The binder covers a mostly helical surface of a STAS domain-containing protein from Aliivibrio. Leucines, valines and a tryptophan make much of this face hydrophobic, while charged and polar side chains lie among them and in the adjoining loops.

The target sequence is: MPVMDLCEAKADEIQFNGALDRETVPNIWNKLTKWKPNTTQVKVDLAHVNRIDSAGLVLLLHLIEHAKSKNCHIMLTFVPNQLITLIELSNVESLFADHLNNAKVE

The starting design, an 86-residue minibinder, is: NNDDEDEDEAKLEALLNKADELIFKIFRKIAKKIGLEDVDEDDDEAYDKYLKKLLKFKRKNGDKFDDDDFAKEFLDIVKEFNKIFN

Predicted starting complex, target first:
């Protein structure tokens, strides 16, 4: 499938493109096993994410916890409304609260 | 070596199934109150509309649908997911 990379990982930024869902998360996860944070803070850019389900939620929480174990703080940016919806429906706001940037407008 | 790869994929799929089941358990509690049927997750437009309807109702009705056990169960799935990662 000749598509954009679903995940572009750099030392201080990770960008997800397309879906974070059941079909894409396994491939993204395999790519992220090779990612090594080299900074104390990494931005996760979600501007090009167009679909998120429970698998996407698990992946993001996994990334947050994995980075934390490496003394790296994840900040989510350009958070899509669907992710906010999932966080609220799933009652996991407290797990994301310190990781949301520019998403608290209301 | 290669057998481990197939086993990890199966574990990952099982954890993703469990997360989906857990999240839809909450969705169905809300959906029942507003008369919504199960959604086809593969239909992106229907899925998005479904989630928006659920959230609108939950926000309007406050903490009636909060479940401390759900957050703990979901975090347990994330911890199992982390074990596969490492």

All structures and outcomes here come from computation, and none has been measured. Each variant is built on and compared with the template, meaning the best design so far. Replaced residues belong to the binder, and the partners they touch belong to the target.

## Variant 1

In L12I/I23E/K29P/L75M, the original L12 of helix 1 touches target P26, I23 touches S54 and S90, and K29 has no stable partner. L75 in helix 3 rests against L95. The combination is expected to help and becomes the template.

E23 now hydrogen-bonds to both the backbone and side chain of target S54, while I12 adds W29 and M75 adds E65. Giving the serine a polar partner may contribute, although no replacement is isolated.

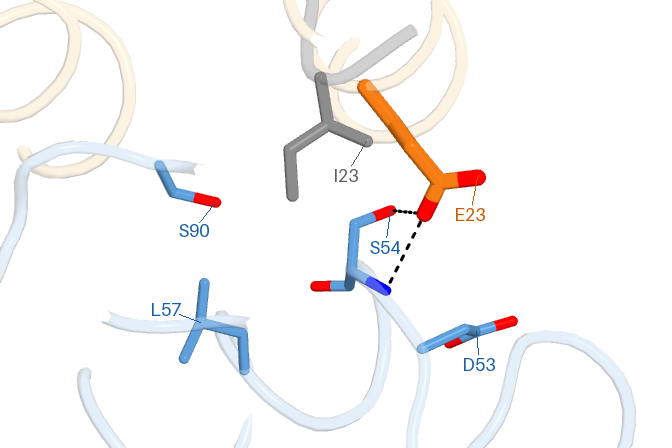
I23E is shown with target D53, S54, L57 and S90, the old side chain in gray, the new in orange and the target's residues in blue. Dashes in these pictures mark polar contacts in a single prediction; the description keeps to bonds found in a majority of the models.

## Variant 2

E41T/F85M changes a loop residue whose backbone bonds to target R51 and a helix 3 residue lying against W29, L32, T33, H62 and H66. This pair is expected to help and is carried into the template.

Both positions keep their partners, so the contacts do not explain the gain. Flexible methionine may fit better, or removing a glutamate may ease repulsion in the acidic binder loop.

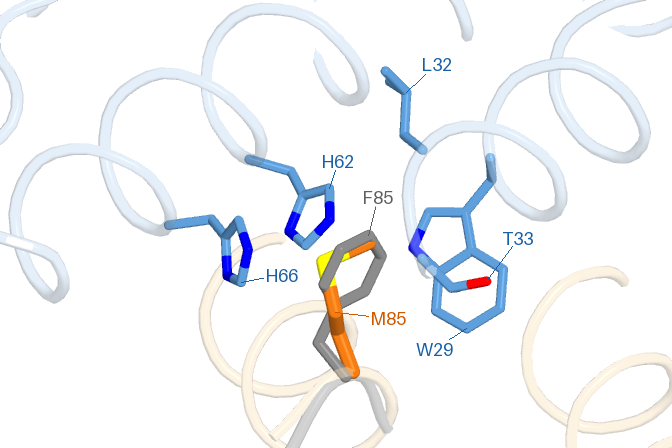
F85M is shown among target W29, L32, T33, H62 and H66.

## Variant 3

E23D/D43N/I77S/I84M alters the glutamate bonded to target S54, a loop residue grazing R51, and isoleucines touching V58 and W29 respectively. Together they are expected to hurt.

The shorter D23 misses the S54 backbone, and neither S77 nor M84 finds a lasting partner. Lost reach and lost hydrophobic cover are both plausible causes.

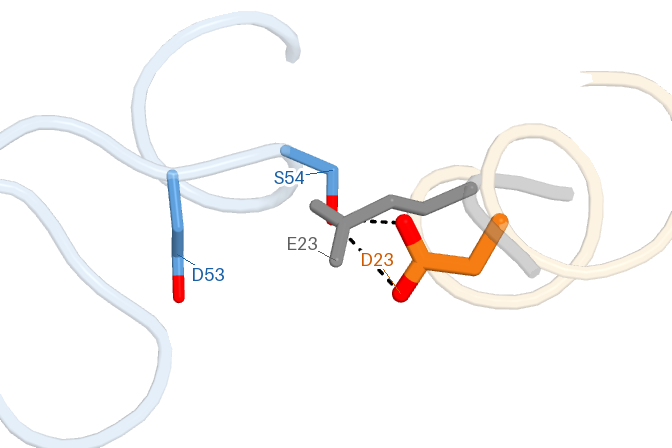
E23D appears beside target D53 and S54.

## Variant 4

Before L16Q/D43R/N82Y/M85Q, L16 sits among target R22, V25, P26 and A55, D43 grazes R51, N82 bonds to H62, and M85 covers the W29 patch. The set is expected to hurt badly.

Both glutamines largely disengage, although Y82 gains contacts around target H66. Polar glutamine probably suits the hydrophobic site of binder L16 poorly.

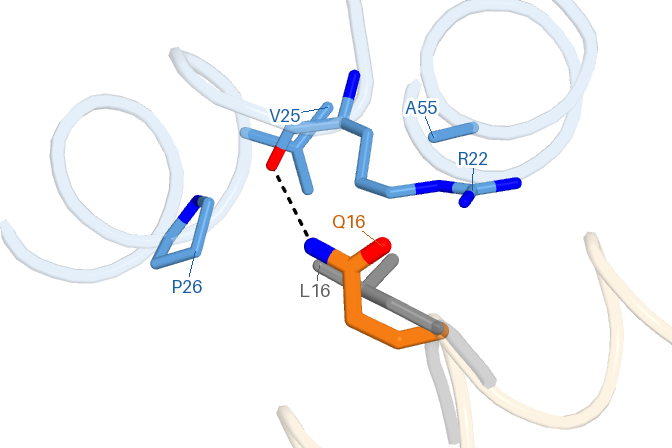
L16Q is drawn with target R22, V25, P26 and A55.

## Variant 5

R59M/F70E replaces a helix 2 arginine paired with target E88 and a helix 3 ring resting on S90 and N91. It is expected to hurt severely.

Neither new residue holds a contact, and binder L16 leaves target V25 and P26. The broken salt bridge, the added negative charge, or both may be responsible.

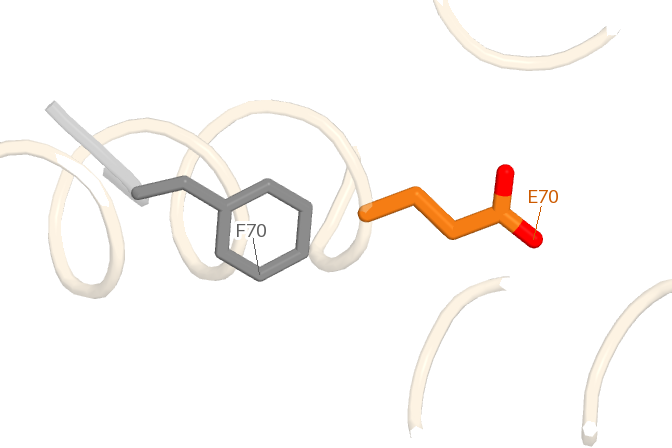
F70E is shown with the old binder overlaid on the new pose and no target residue near enough to draw.

## Variant 6

In D20E/F74M, the original aspartate pairs with target R22, and the helix 3 phenylalanine lies against L57, V58, S90 and V92. These replacements are expected to hurt.

E20 preserves the salt bridge, whereas M74 retains only V58. This suggests that methionine cannot fill the space of the broad aromatic ring.

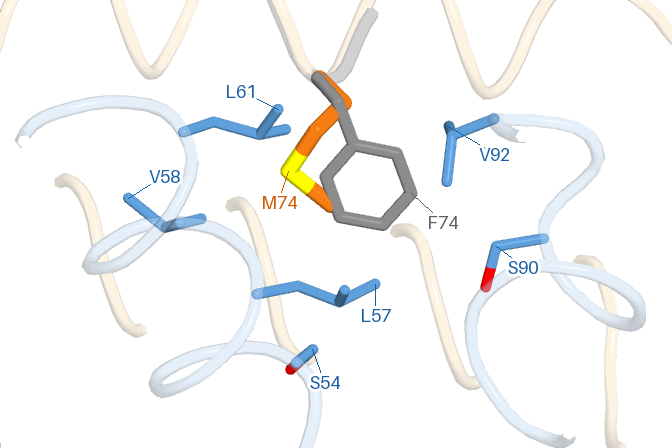
F74M appears with target S54, L57, V58, L61, S90 and V92.

## Variant 7

D20E/E23D/L51R/N82V changes the polar partners of target R22, S54 and H62, along with a helix 2 leucine touching Q82 and L89. The variant is expected to hurt greatly.

The binder cannot be placed reliably, so its new contacts are unknown. A charge beside hydrophobic target L89 is one possible cause.

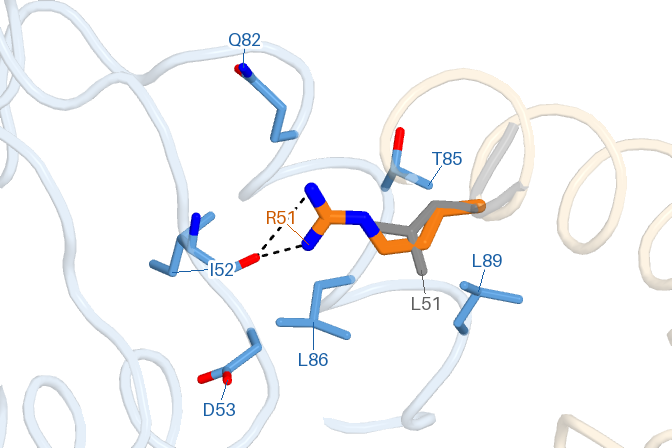
L51R is shown with target I52, D53, Q82, T85, L86 and L89.

## Variant 8

I26L/N82S concerns a helix 1 isoleucine against target S90 and the helix 3 asparagine bonded to H62. The pair is expected to hurt.

L26 keeps its partner, but S82 loses the hydrogen bond, probably for lack of reach. Binder F70 and I84 also lose their packing, so the cost may be spread out.

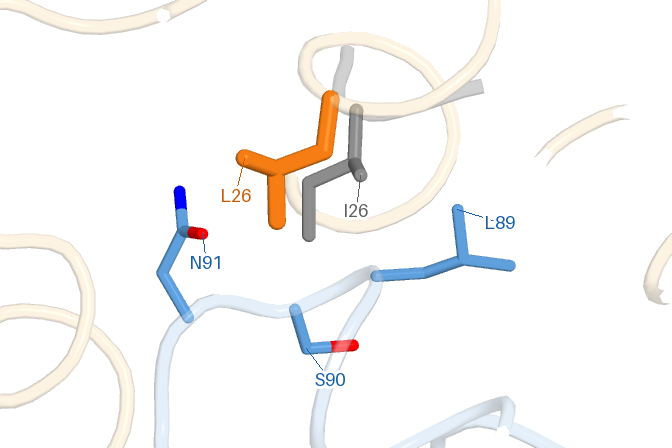
I26L appears alongside target L89, S90 and N91.

## Variant 9

L16I/F74T replaces the leucine spanning target R22, V25, P26 and A55 and the ring covering L57, V58, S90 and V92. This is expected to hurt.

I16 keeps only R22 and T74 only V92. Both side chains branch close to the backbone and seem unable to extend across these patches.

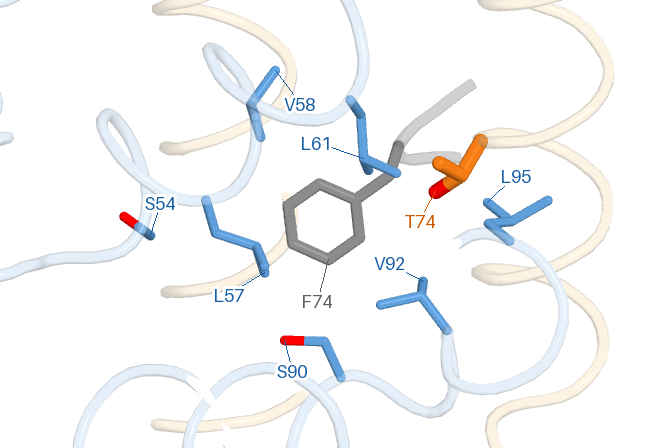
F74T is drawn with target S54, L57, V58, L61, S90, V92 and L95.

## Variant 10

F81L/M85Q lies late in helix 3, where F81 touches target W29, V58 and H62 and M85 covers the neighbouring patch. It is expected to make little difference, and the template stands.

L81 retains W29 and V58, while Q85 touches H66 and hydrogen-bonds to H62. That bond may offset the reduced hydrophobic contact.

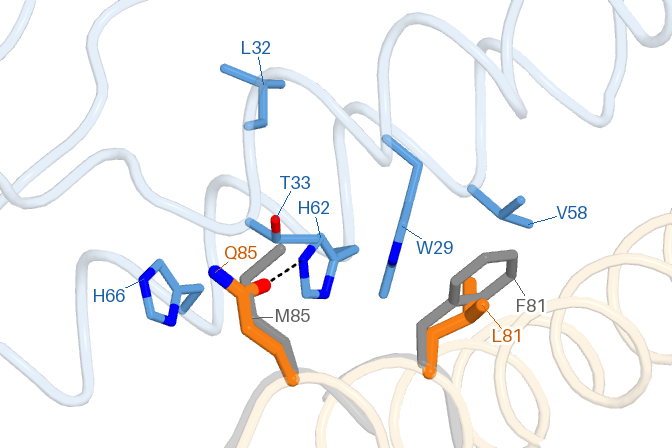
M85Q and F81L are shown with target W29, L32, T33, V58, H62 and H66.

## Variant 11

Before I12V/A19T/D43K/F81H, both I12 and F81 touch target W29, the A19 backbone bonds to S54, and D43 grazes R51. The combination is expected to hurt substantially.

V12 moves to P26, T19 presses against S54 and A55, and H81 only brushes H62. Crowding at binder position 19 and weaker packing at 81 are plausible contributors.

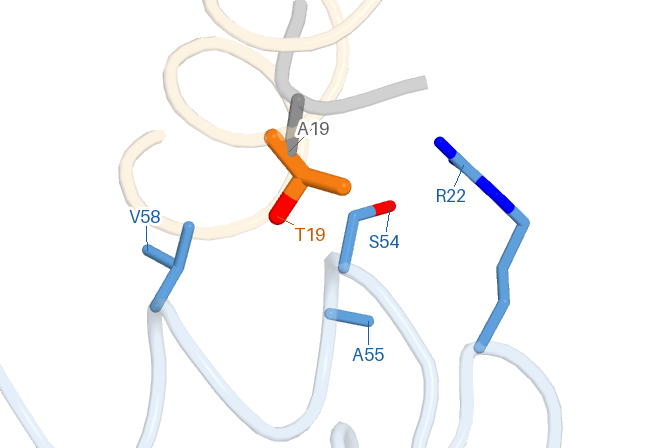
A19T appears with target R22, S54, A55 and V58.

## Variant 12

E13D/F74E/F81M/I84M alters a salt bridge to target R22 and helix 3 residues covering the surface from V92 to W29. These changes are expected to hurt.

The binder shifts: D13 loses its partner, E74 bonds to N91, and both methionines meet L61. A carboxylate probably cannot settle in the hydrophobic site that binder F74 occupies.

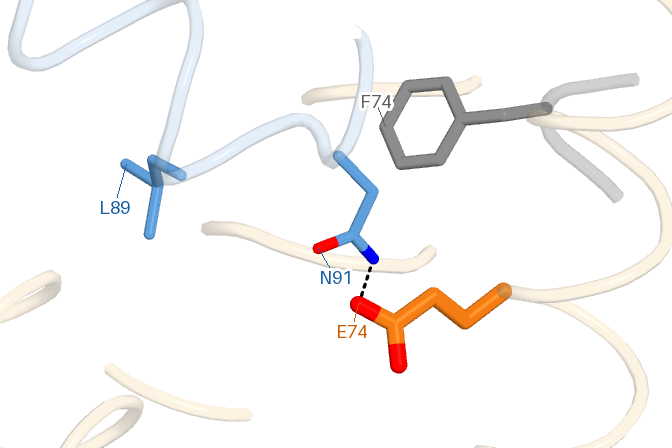
F74E is shown near target L89 and N91, with the old binder overlaid on the new pose.

## Variant 13

In E23D/I26V/Y47H/L55M, the helix 1 residues originally meet target S54 and S90. On helix 2, Y47 touches R51, I52, D53 and Q82, and L55 touches T85, E88 and L89. The set is expected to hurt heavily.

V26 and M55 keep their partners, and H47 bonds to I52 and Q82 but packs less widely. D23 nearly loses S54, which may account for part of the decline.

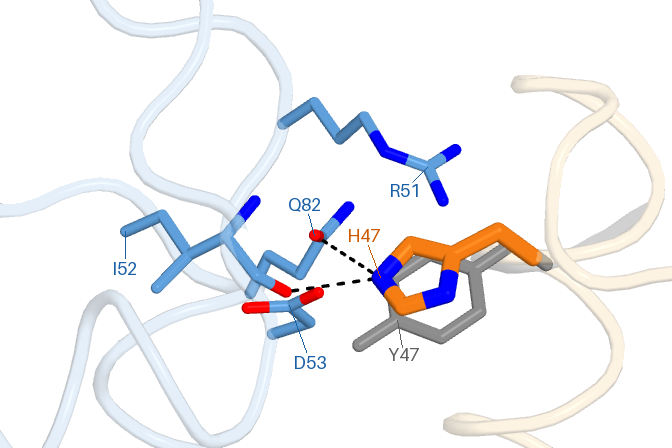
Y47H is drawn with target R51, I52, D53 and Q82.

## Variant 14

D43N/L51N changes the loop residue grazing target R51 and the leucine against Q82 and L89. Together these are expected to hurt.

N43 remains marginal and N51 keeps only L89, while binder Y47 and D48 also let go of target Q82. The leucine may therefore help seat this part of helix 2.

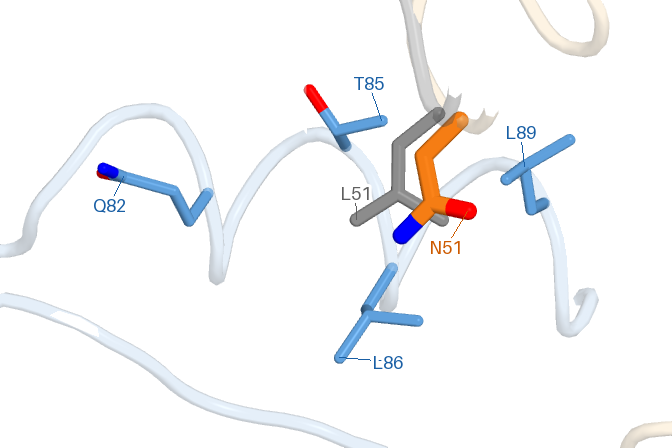
L51N appears with target Q82, T85, L86 and L89.

## Variant 15

I12L/E13M/L54Q/K58V replaces the helix 1 partners of target W29 and R22 and two helix 2 residues against L89. K58 also bonds to N91 and the backbone of E88 and L89. The variant is expected to hurt sharply.

L12 retains W29, M13 gives up the salt bridge, and Q54 and V58 still touch L89. Valine cannot supply the lysine's hydrogen bonds, a likely part of the cost.

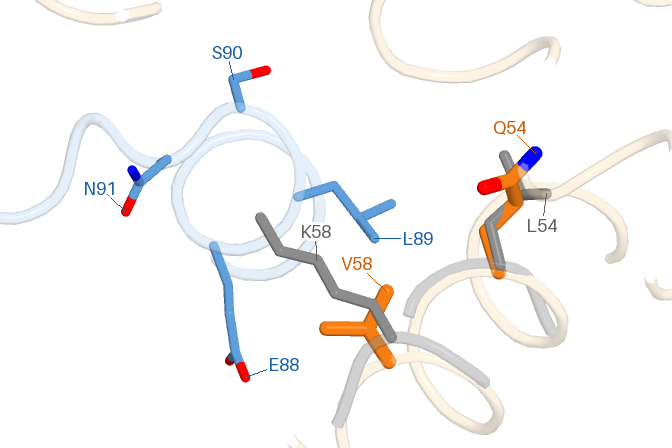
K58V and L54Q are shown with target E88, L89, S90 and N91.

## Variant 16

Y47F/L51I changes the tyrosine bonded to the target I52 backbone and the leucine touching Q82 and L89. It is expected neither to help nor to hurt, and is not retained.

F47 loses I52 but keeps R51, D53 and Q82, while I51 adds T85. The hydroxyl appears dispensable when the ring and nearby hydrophobic packing remain.

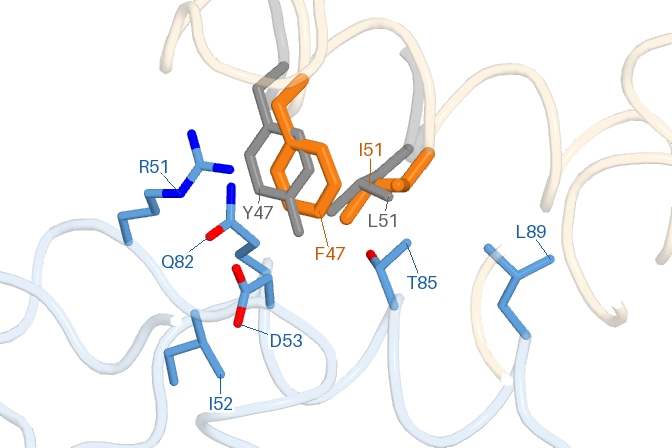
Y47F and L51I appear with target R51, I52, D53, Q82, T85 and L89.

## Variant 17

In Y47R/I84V, the original tyrosine lies along target R51, I52 and D53, and the isoleucine touches W29. The pair is expected to hurt.

V84 keeps W29, and R47 bonds to I52 and Q82 but brings its positive charge close to target R51. Repulsion may outweigh those bonds.

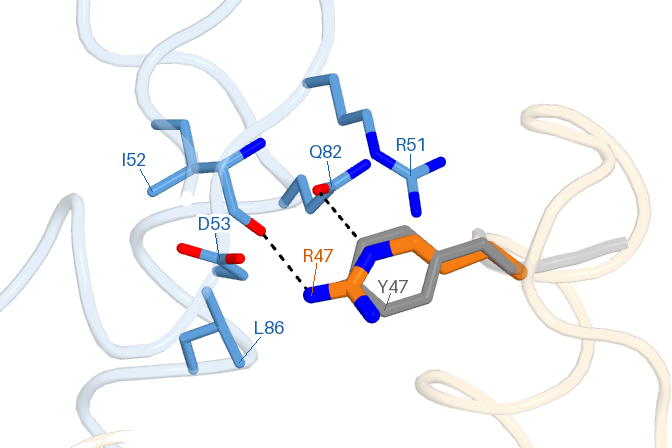
Y47R is drawn with target R51, I52, D53, Q82 and L86.

## Variant 18

D20K/V78P replaces an aspartate paired with target R22 and a helix 3 valine against L61, H62 and E65. It is expected to hurt severely.

K20 confronts R22 with a like charge, and P78 retains only E65. Repulsion and a proline-distorted helix could each contribute.

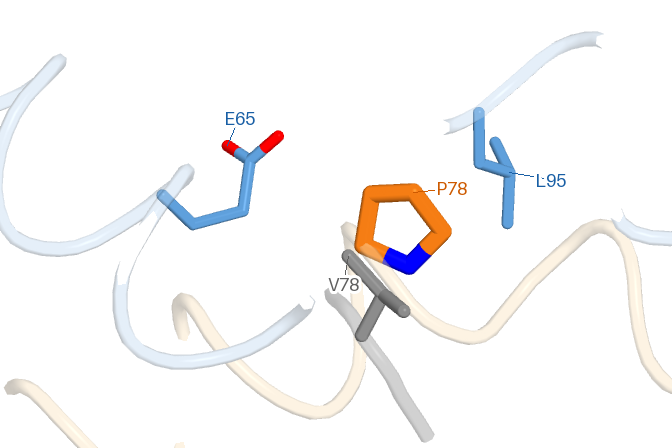
V78P is shown with target E65 and L95, the old binder overlaid on the new pose.

## Variant 19

Before E13K/N17K/E23Q/F70A, E13 and N17 engage target R22, E23 bonds to S54, and F70 touches S90 and N91. No appreciable change is expected, so the template stays.

K13 meets P26, Q23 rests on S54, and K17 and A70 largely disengage. A new backbone bond from binder D20 to target S54 may compensate, but the contacts do not fully explain this tolerance.

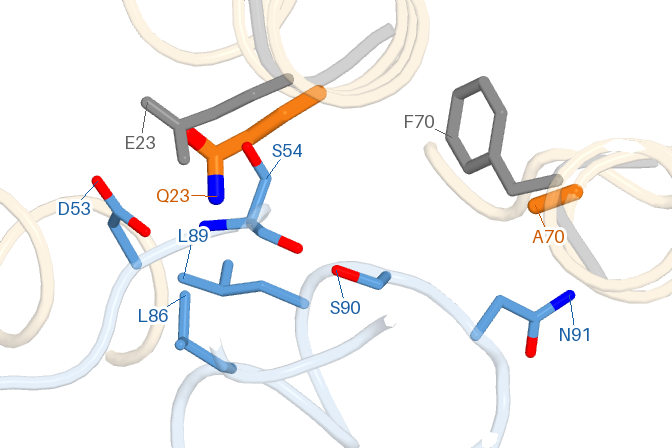
E23Q and F70A appear with target D53, S54, L86, L89, S90 and N91.

## What the predictions favor

The best design is variant 2, which carries L12I/I23E/K29P/E41T/L75M/F85M and is predicted to be far better than the start.

Its sequence is: NNDDEDEDEAKIEALLNKADELEFKIFRPIAKKIGLEDVDTDDDEAYDKYLKKLLKFKRKNGDKFDDDDFAKEFMDIVKEFNKIMN

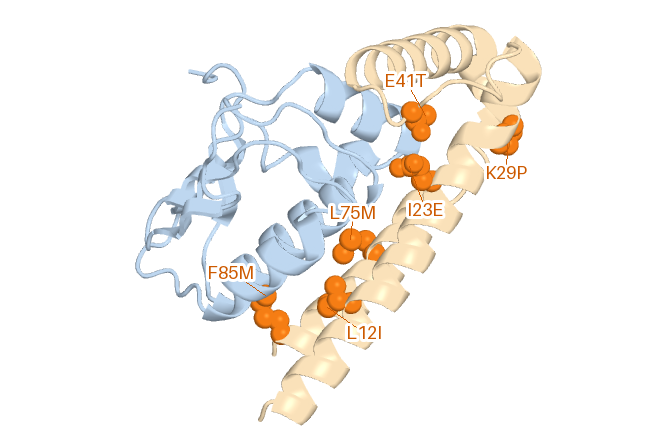
The final complex is shown with the target pale blue, the binder pale orange and side chains that differ from the start as orange spheres.

Because every variant combines replacements, preferences at single positions remain inferences. On binder helix 1, the predictions favor leucine at 16 against target V25, P26 and A55, a small residue at 19, and aspartate at 20 facing R22. Position 23 appears to need the length of glutamate or glutamine beside target S54, since every variant with aspartate there fares worse.

On helix 2, they favor tyrosine or phenylalanine at 47, leucine or isoleucine at 51, and hydrophobic packing around target L89. Binder K58 and R59 seem worth keeping for their polar contacts around target E88.

On helix 3, they favor phenylalanine at 74, valine at 78 and a hydrophobic residue at 81 over the target's V58, L61 and W29, with asparagine at 82 reaching H62. Binder positions 13, 17, 70 and 85 tolerate some change in the right combination. The predictions argue against polar replacements at 16, 51 and 74, positive charge at 20 or 47 beside the target's arginines, glutamate at 70, and proline at 78.